Side-chain preferences at a minibinder interface with a DUF2442 protein

A valine on one strand of a bacterial DUF2442 domain-containing protein is the meeting point for several hydrophobic side chains of the 75-residue minibinder considered here. All structures and outcomes described below are computational predictions, and none has been tested by experiment.

Target sequence: MSPSRPQEPPTPRVQAVSFTADALVVRLTDGRAISVPLASLPRLRGATPAQRNHWQLTGGGVGIHWTDLDEDISLAGLLGAAD

Starting binder: SNELVSVDDLKKKILKIADDFFAKHPSKLARTMFKIFFENLEEKYKGKKEFPKKEAKIDARMLRKVLRDAIILDQ

Here is the predicted structure of the unmutated complex.
Amino acid sequence: MSPSRPQEPPTPRVQAVSFTADALVVRLTDGRAISVPLASLPRLRGATPAQRNHWQLTGGGVGIHWTDLDEDISLAGLLGAAD
Amino acid sequence: SNELVSVDDLKKKILKIADDFFAKHPSKLARTMFKIFFENLEEKYKGKKEFPKKEAKIDARMLRKVLRDAIILDQ
């Protein structure tokens, strides 16, 4: 593996979300995806598919807001939880 | 509700939230997230004087959450 990029990469942003049977999947602009168990997200776990699909990016992708659920997830929170 | 709020007032509120936060908690990540947030806000409402109060509350709440989460990650 070669260190061909010594410069600091740009900060990733949320690009989109999707759902599996057990998880919220958050895709980032740098190509990574973060999987969050729905067990840890009770409002999203209990939501209908239509409610889950009514999301919007906030702040250019620093956060995600679900309108019908009044639920917010921040990118920084996702990155901290993945640790 | 159909209430509207001033774009100028929201920008002032957003800047105040950030200023109060950074006076207490210096964080490079939080400043970066704020820059992205604020630039998006300015572009989204470019040329507008008002927008729905409910959306303003969502924006302010998201900013507070983003800043808080960013300083926890930076620690």

That valine, target V62, is surrounded by M33, I36 and F37 from the binder's second helix and V66 from its third. The third helix also faces a polar stretch of the target, including T58, H65, D72 and S74, and reaches the target helix running from L75 to G80. Each mutant is made from, and compared with, the best design so far, called the incumbent. Edits always refer to the binder.

The first mutant combines K28->A with M62->Y. K28 has no lasting contact with the target, whereas M62 rests against target T58, G63, I64 and D72. The mutant is predicted to be a far poorer binder than the incumbent, and no reliable bound arrangement emerges. A rigid ring may fit badly where flexible methionine lay along the strand, although the two edits are not tested apart.

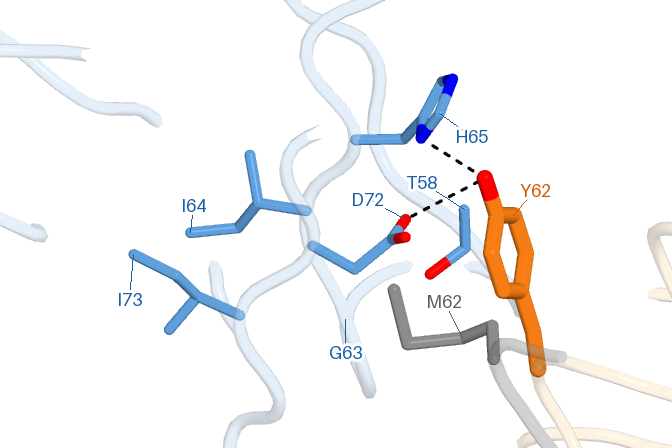
Binder edit M62->Y, with the old side chain in gray, the new one in orange and target residues, including T58, G63, I64 and D72, in blue. Throughout, dashed lines are the polar contacts of just the one model drawn; some don't hold up in repeat predictions, and the text doesn't count them.

L73->D replaces a third-helix leucine that touches target L79. After this edit, the predicted affinity is lower. The aspartate meets target G80 and hydrogen bonds to its backbone, but leaves L79, while binder M62 loses contact with target I64. The new bond probably does not repay the loss of hydrophobic packing.

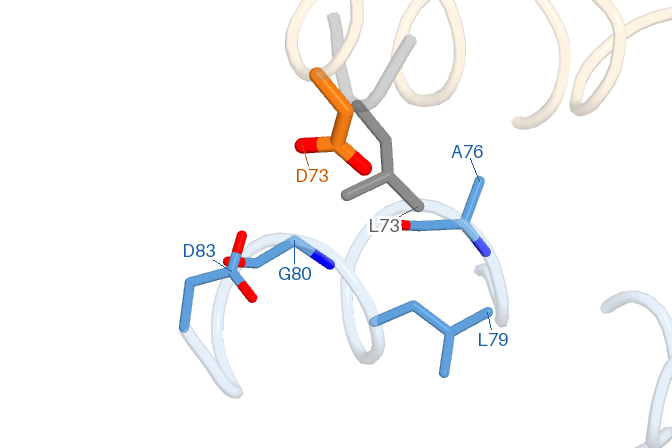
L73->D beside target A76, L79, G80 and D83.

F37->L and D69->L alter both interface helices. F37 lies against target G59 and V62, while D69 hydrogen bonds to target S74 and touches A76 and G77. When both enter the binder, computed affinity falls steeply, and the complex cannot be placed with confidence. Leucine offers neither the broad face of phenylalanine nor the hydrogen bond acceptors of aspartate, so either loss could be responsible.

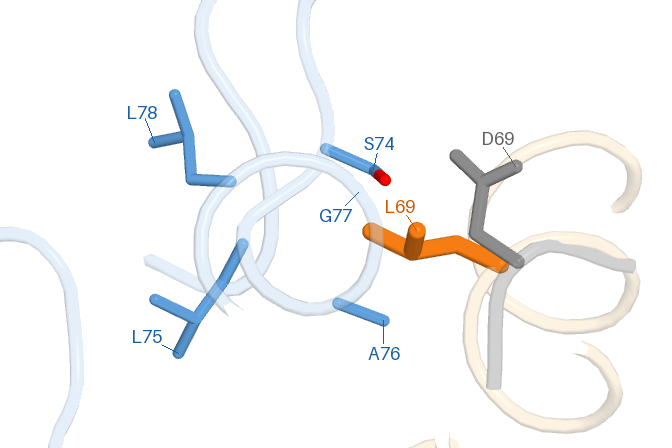
D69->L, overlaid on the earlier design's pose, with target S74, A76 and G77.

L73->Y puts an aromatic ring in place of the leucine next to target L79. This variant roughly keeps its predicted affinity, and the starting design remains the incumbent. Tyrosine still touches L79, although binder I36 loses target T11. Together with the aspartate result, this suggests that position 73 needs nonpolar surface more than a particular shape.

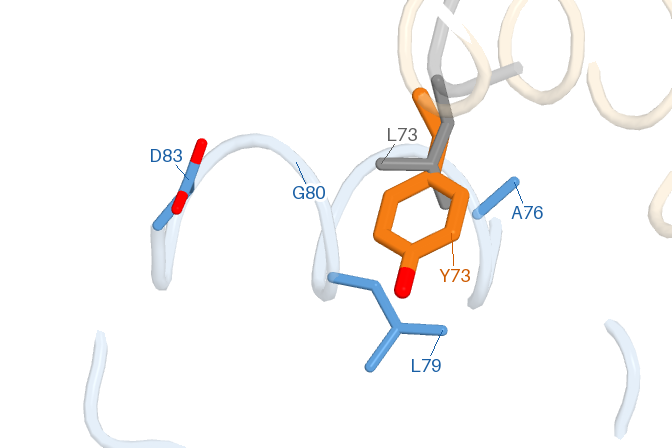
L73->Y beside target A76, L79, G80 and D83.

M62->W and D69->F replace the methionine lying between target T58 and D72 and the aspartate bonded to target S74. The result is expected to bind far more weakly than the incumbent. With no dependable structure, the reason is conjectural: two large rings may crowd the interface, and phenylalanine cannot keep the hydrogen bond.

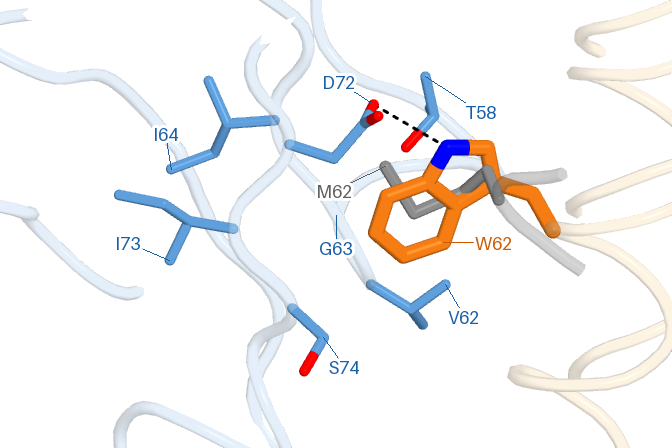
M62->W among target T58, V62, G63, I64 and D72.

M33->Y changes a second-helix methionine that contacts target V62 and L75. After the edit, modelled affinity is higher, and this mutant becomes the incumbent. The tyrosine keeps V62 but makes no steady contact with L75 in this structure. Its ring may fill the space better, though the contacts alone do not explain the gain.

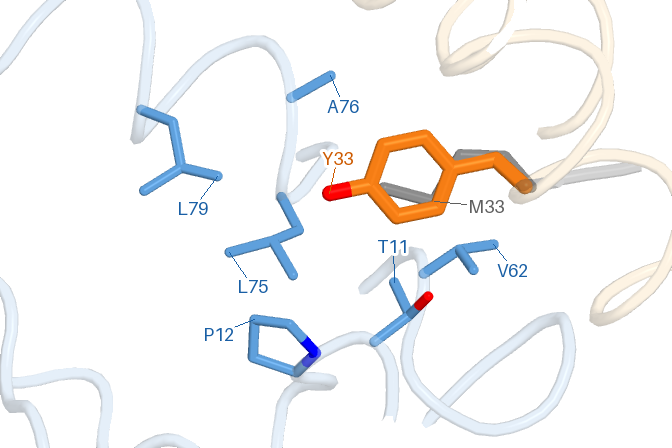
M33->Y among target T11, P12, V62, L75 and A76.

K35->E reverses the charge of a second-helix residue with no regular partner on the target. With it in place, predicted affinity holds, and the edit is not retained. The glutamate also stays clear of the target, which probably explains the tolerance. A salt bridge appears between binder K28 and target E8, without evident benefit.

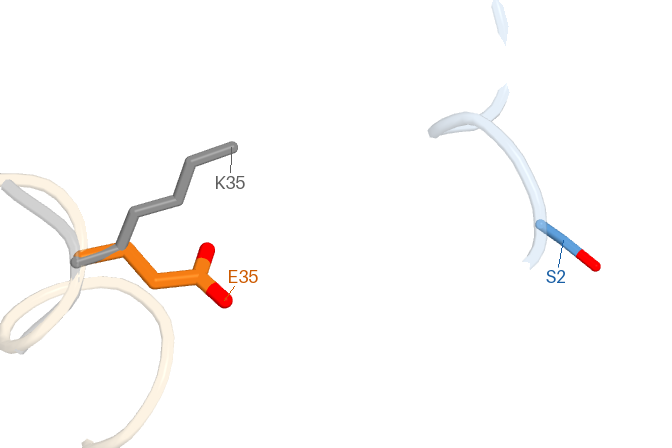
K35->E with target S2.

D59->H and M62->R both fall in the third helix. D59 makes no sustained contact, while M62 lies on target T58, G63, I64 and D72. The variant gains predicted affinity, and both edits pass into the incumbent. R62 still touches T58, and now hydrogen bonds to target H65 and forms a salt bridge with D72. Elsewhere, binder Y33 reaches target A76 and binder I36 reaches target G60, while binder I58 leaves target H65 and binder K65 leaves target I73 and S74. Arginine plausibly suits this site because it adds a charged tip to a long, flexible chain. H59 remains out of contact, but a contribution from it cannot be excluded.

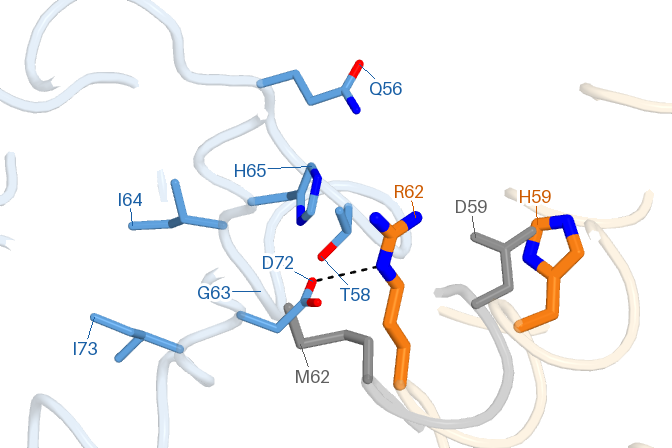
M62->R and D59->H with target T58, H65 and D72.

K28->T and Y33->F replace a lysine that only grazes target E8 and a tyrosine now touching target T11, V62 and A76. The mutant is predicted to be a much poorer binder than the incumbent. T28 has no steady partner and binder K65 loses target D72, yet F33 keeps the tyrosine's contacts and adds target L75. These changes hardly account for so large a loss, which could stem from the missing hydroxyl or from threonine's poor fit to helices.

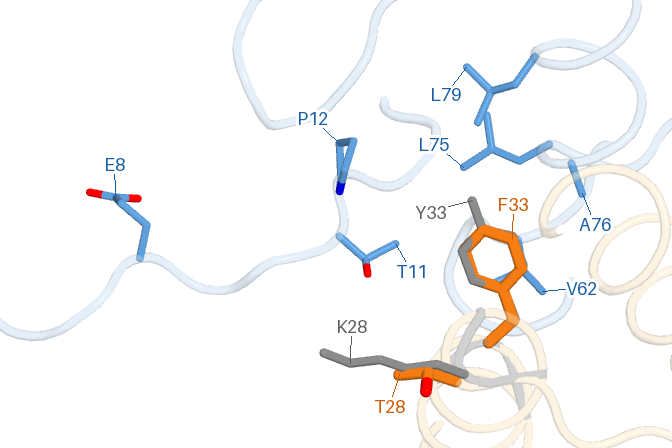
Y33->F and K28->T with target E8, T11, V62, L75 and A76.

F51->I alters a binder strand residue outside the interface, and its companion K65->L replaces a third-helix lysine that leans on target D72. After these edits, computed affinity is higher, and both are carried forward. L65 touches target D72 and I73, while I51 makes no steady contact. The lysine seems to have supplied packing more than charge, a role that suits leucine, although I51 might also help through the binder's own fold.

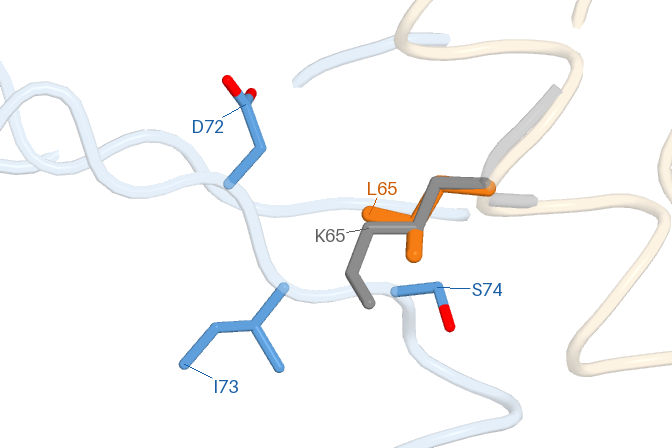
K65->L against target D72, I73 and S74.

Y33->F is next paired with D69->T. In the incumbent, Y33 contacts target T11, V62, L75 and A76, and D69 still hydrogen bonds to target S74. When the pair is introduced, predicted affinity falls sharply, leaving no trustworthy binding mode. Threonine is uncharged and branched and may not reproduce the aspartate's bond, but the loss of the tyrosine hydroxyl is an equally open explanation.

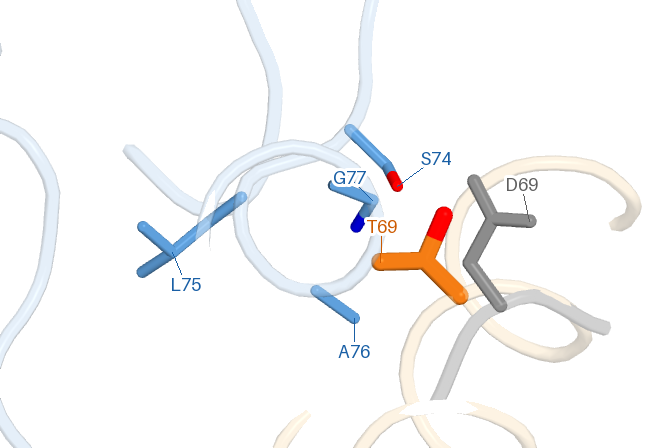
D69->T, overlaid on the earlier design's pose, with target S74, L75, A76 and G77.

K28->G removes a side chain that now forms a salt bridge with target E8. The variant keeps about the same modelled affinity, and the incumbent is unchanged. Glycine makes no steady contact, so the bridge appears dispensable, as ion pairs exposed to water often are. This hints that the earlier mutants at position 28 suffer from something other than the absence of lysine.

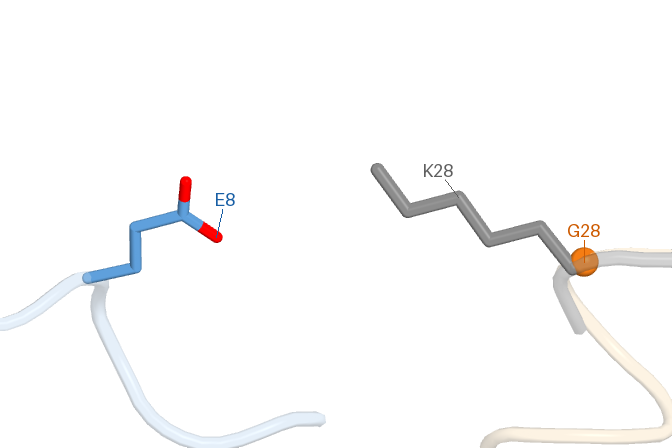
K28->G with target E8.

Y33->F and D69->S again change the ring beside target V62 and the aspartate beside target S74, A76 and G77. This mutant is expected to be a far weaker binder than the incumbent, and its placement on the target is uncertain. Serine fares as badly as threonine, so branching alone is an unlikely cause. Either a short hydroxyl side chain is a poor substitute for carboxylate, or F33 dominates both results.

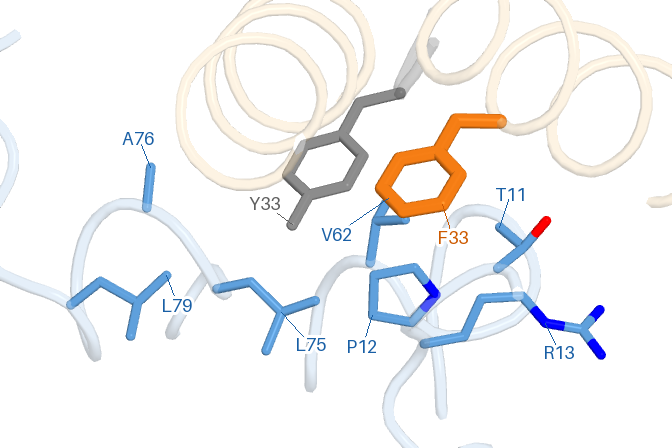
Y33->F among target T11, R13, V62, L75 and A76.

Y33->M and R62->V replace the tyrosine spanning target T11, V62, L75 and A76 and the arginine bonded to target H65 and D72. After the two edits, predicted affinity is much lower. M33 reaches only target V62 and L75, and the new valine touches target T58 and D72 without polar bonds. Binder I58 regains target H65, while binder I36 loses target G60. Both edited sites give up interactions, so both may contribute.

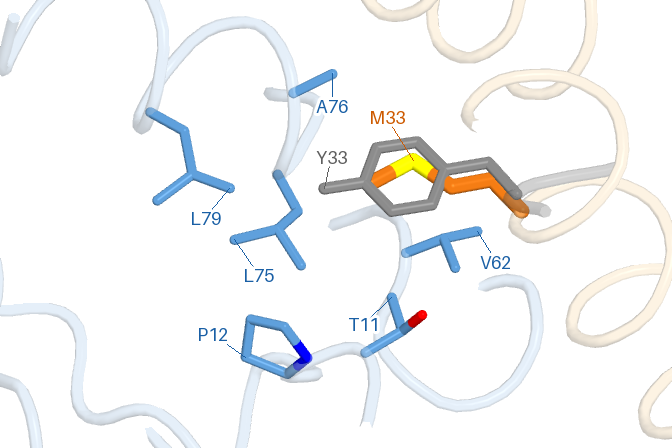
Y33->M among target T11, V62, L75 and A76.

P26->E, at a binder loop residue with no steady target contact, accompanies Y33->M at the same tyrosine. With these in the binder, computed affinity falls a long way. E26 stays off the target, and M33 again keeps V62 and L75 but misses T11 and A76. The smaller footprint is a likely cause, in keeping with the earlier gain from tyrosine, though removing proline may also loosen the loop.

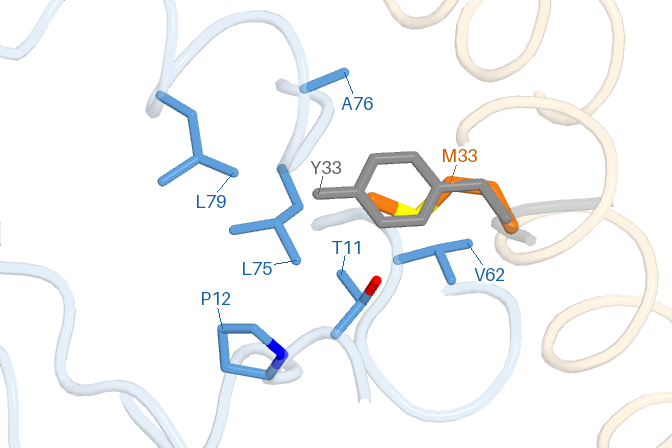
Y33->M with target T11, P12, V62, L75 and A76.

Y33->M and R62->M restore the starting residues in place of the ring over target V62 and the arginine paired with target D72. The variant loses predicted affinity, though less severely than the preceding two. M33 contacts target V62 and L75, and M62 returns to target T58, G63, I64 and D72 without arginine's polar bonds. Binder I58 again picks up target H65 as binder I36 leaves target G60. Since only position 62 distinguishes this mutant from the one carrying R62->V, methionine appears preferable to valine, perhaps because it reaches farther along the strand.

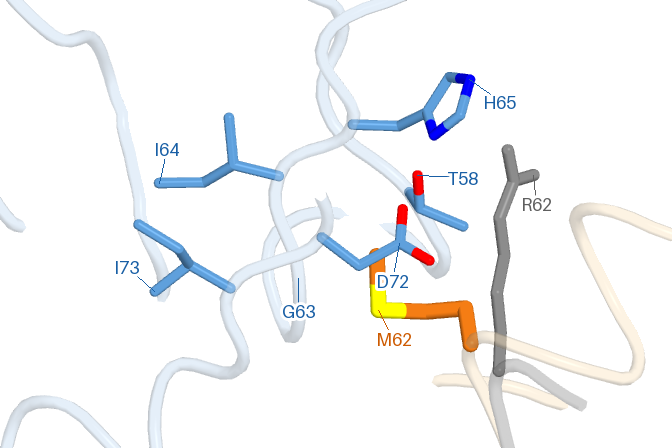
R62->M among target T58, G63, I64, H65 and D72.

T32->I and L65->S change a second-helix threonine touching target T11 and the leucine covering target D72 and I73. The mutant is predicted to bind far more poorly than the incumbent. I32 keeps T11, but S65 only brushes target S74, and binder Y33 loses target L75. Lost packing at position 65 is the simplest explanation, although the effect of I32 is not isolated.

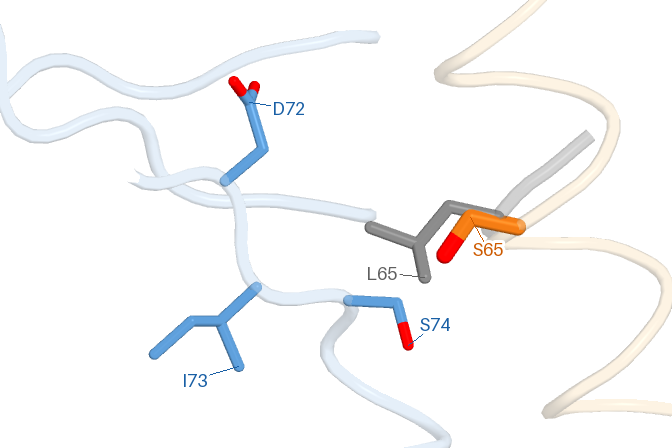
L65->S beside target D72, I73 and S74.

The best design overall carries M33->Y, F51->I, D59->H, M62->R and K65->L. It is predicted to bind far better than the starting design, and its interface is modelled with confidence.

Final binder: SNELVSVDDLKKKILKIADDFFAKHPSKLARTYFKIFFENLEEKYKGKKEIPKKEAKIHARRLRLVLRDAIILDQ

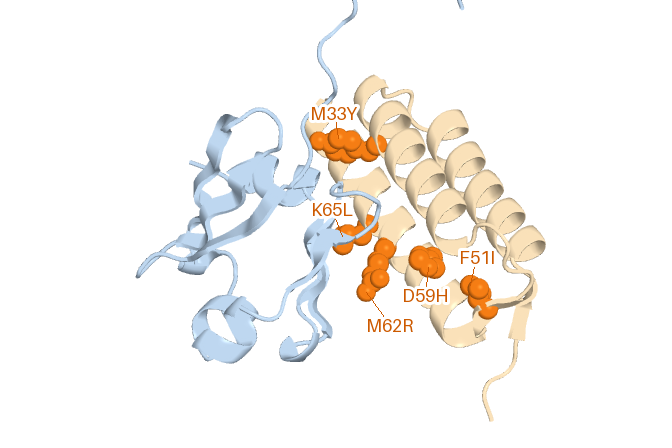
The final complex, with the target in pale blue, the binder in pale orange and the side chains that differ from the start as orange spheres.

The predictions favor a binder that encloses target V62 with hydrophobic side chains and answers the neighboring polar residues with complementary groups. On the second helix, they prefer tyrosine to methionine at position 33, the only gain traced to a single edit. Binder T32, I36 and F37 extend this surface, and N40 hydrogen bonds to the backbone of target G60. On the third helix, the favored design has a long, flexible, positive residue at 62 facing target H65 and D72, supported by the salt bridge from binder R61 to D72. It also has leucine at 65 against target I73, valine at 66 against target V62, aspartate at 69 for target S74, and leucine at 73 against target L79, where tyrosine serves about as well. The lysines at binder positions 28 and 35 appear replaceable.

The predictions disfavor aspartate at binder position 73. On the less direct evidence of paired edits, they also argue against phenylalanine at 33, aromatic rings or valine at 62, serine at 65, and giving up the carboxylate at 69.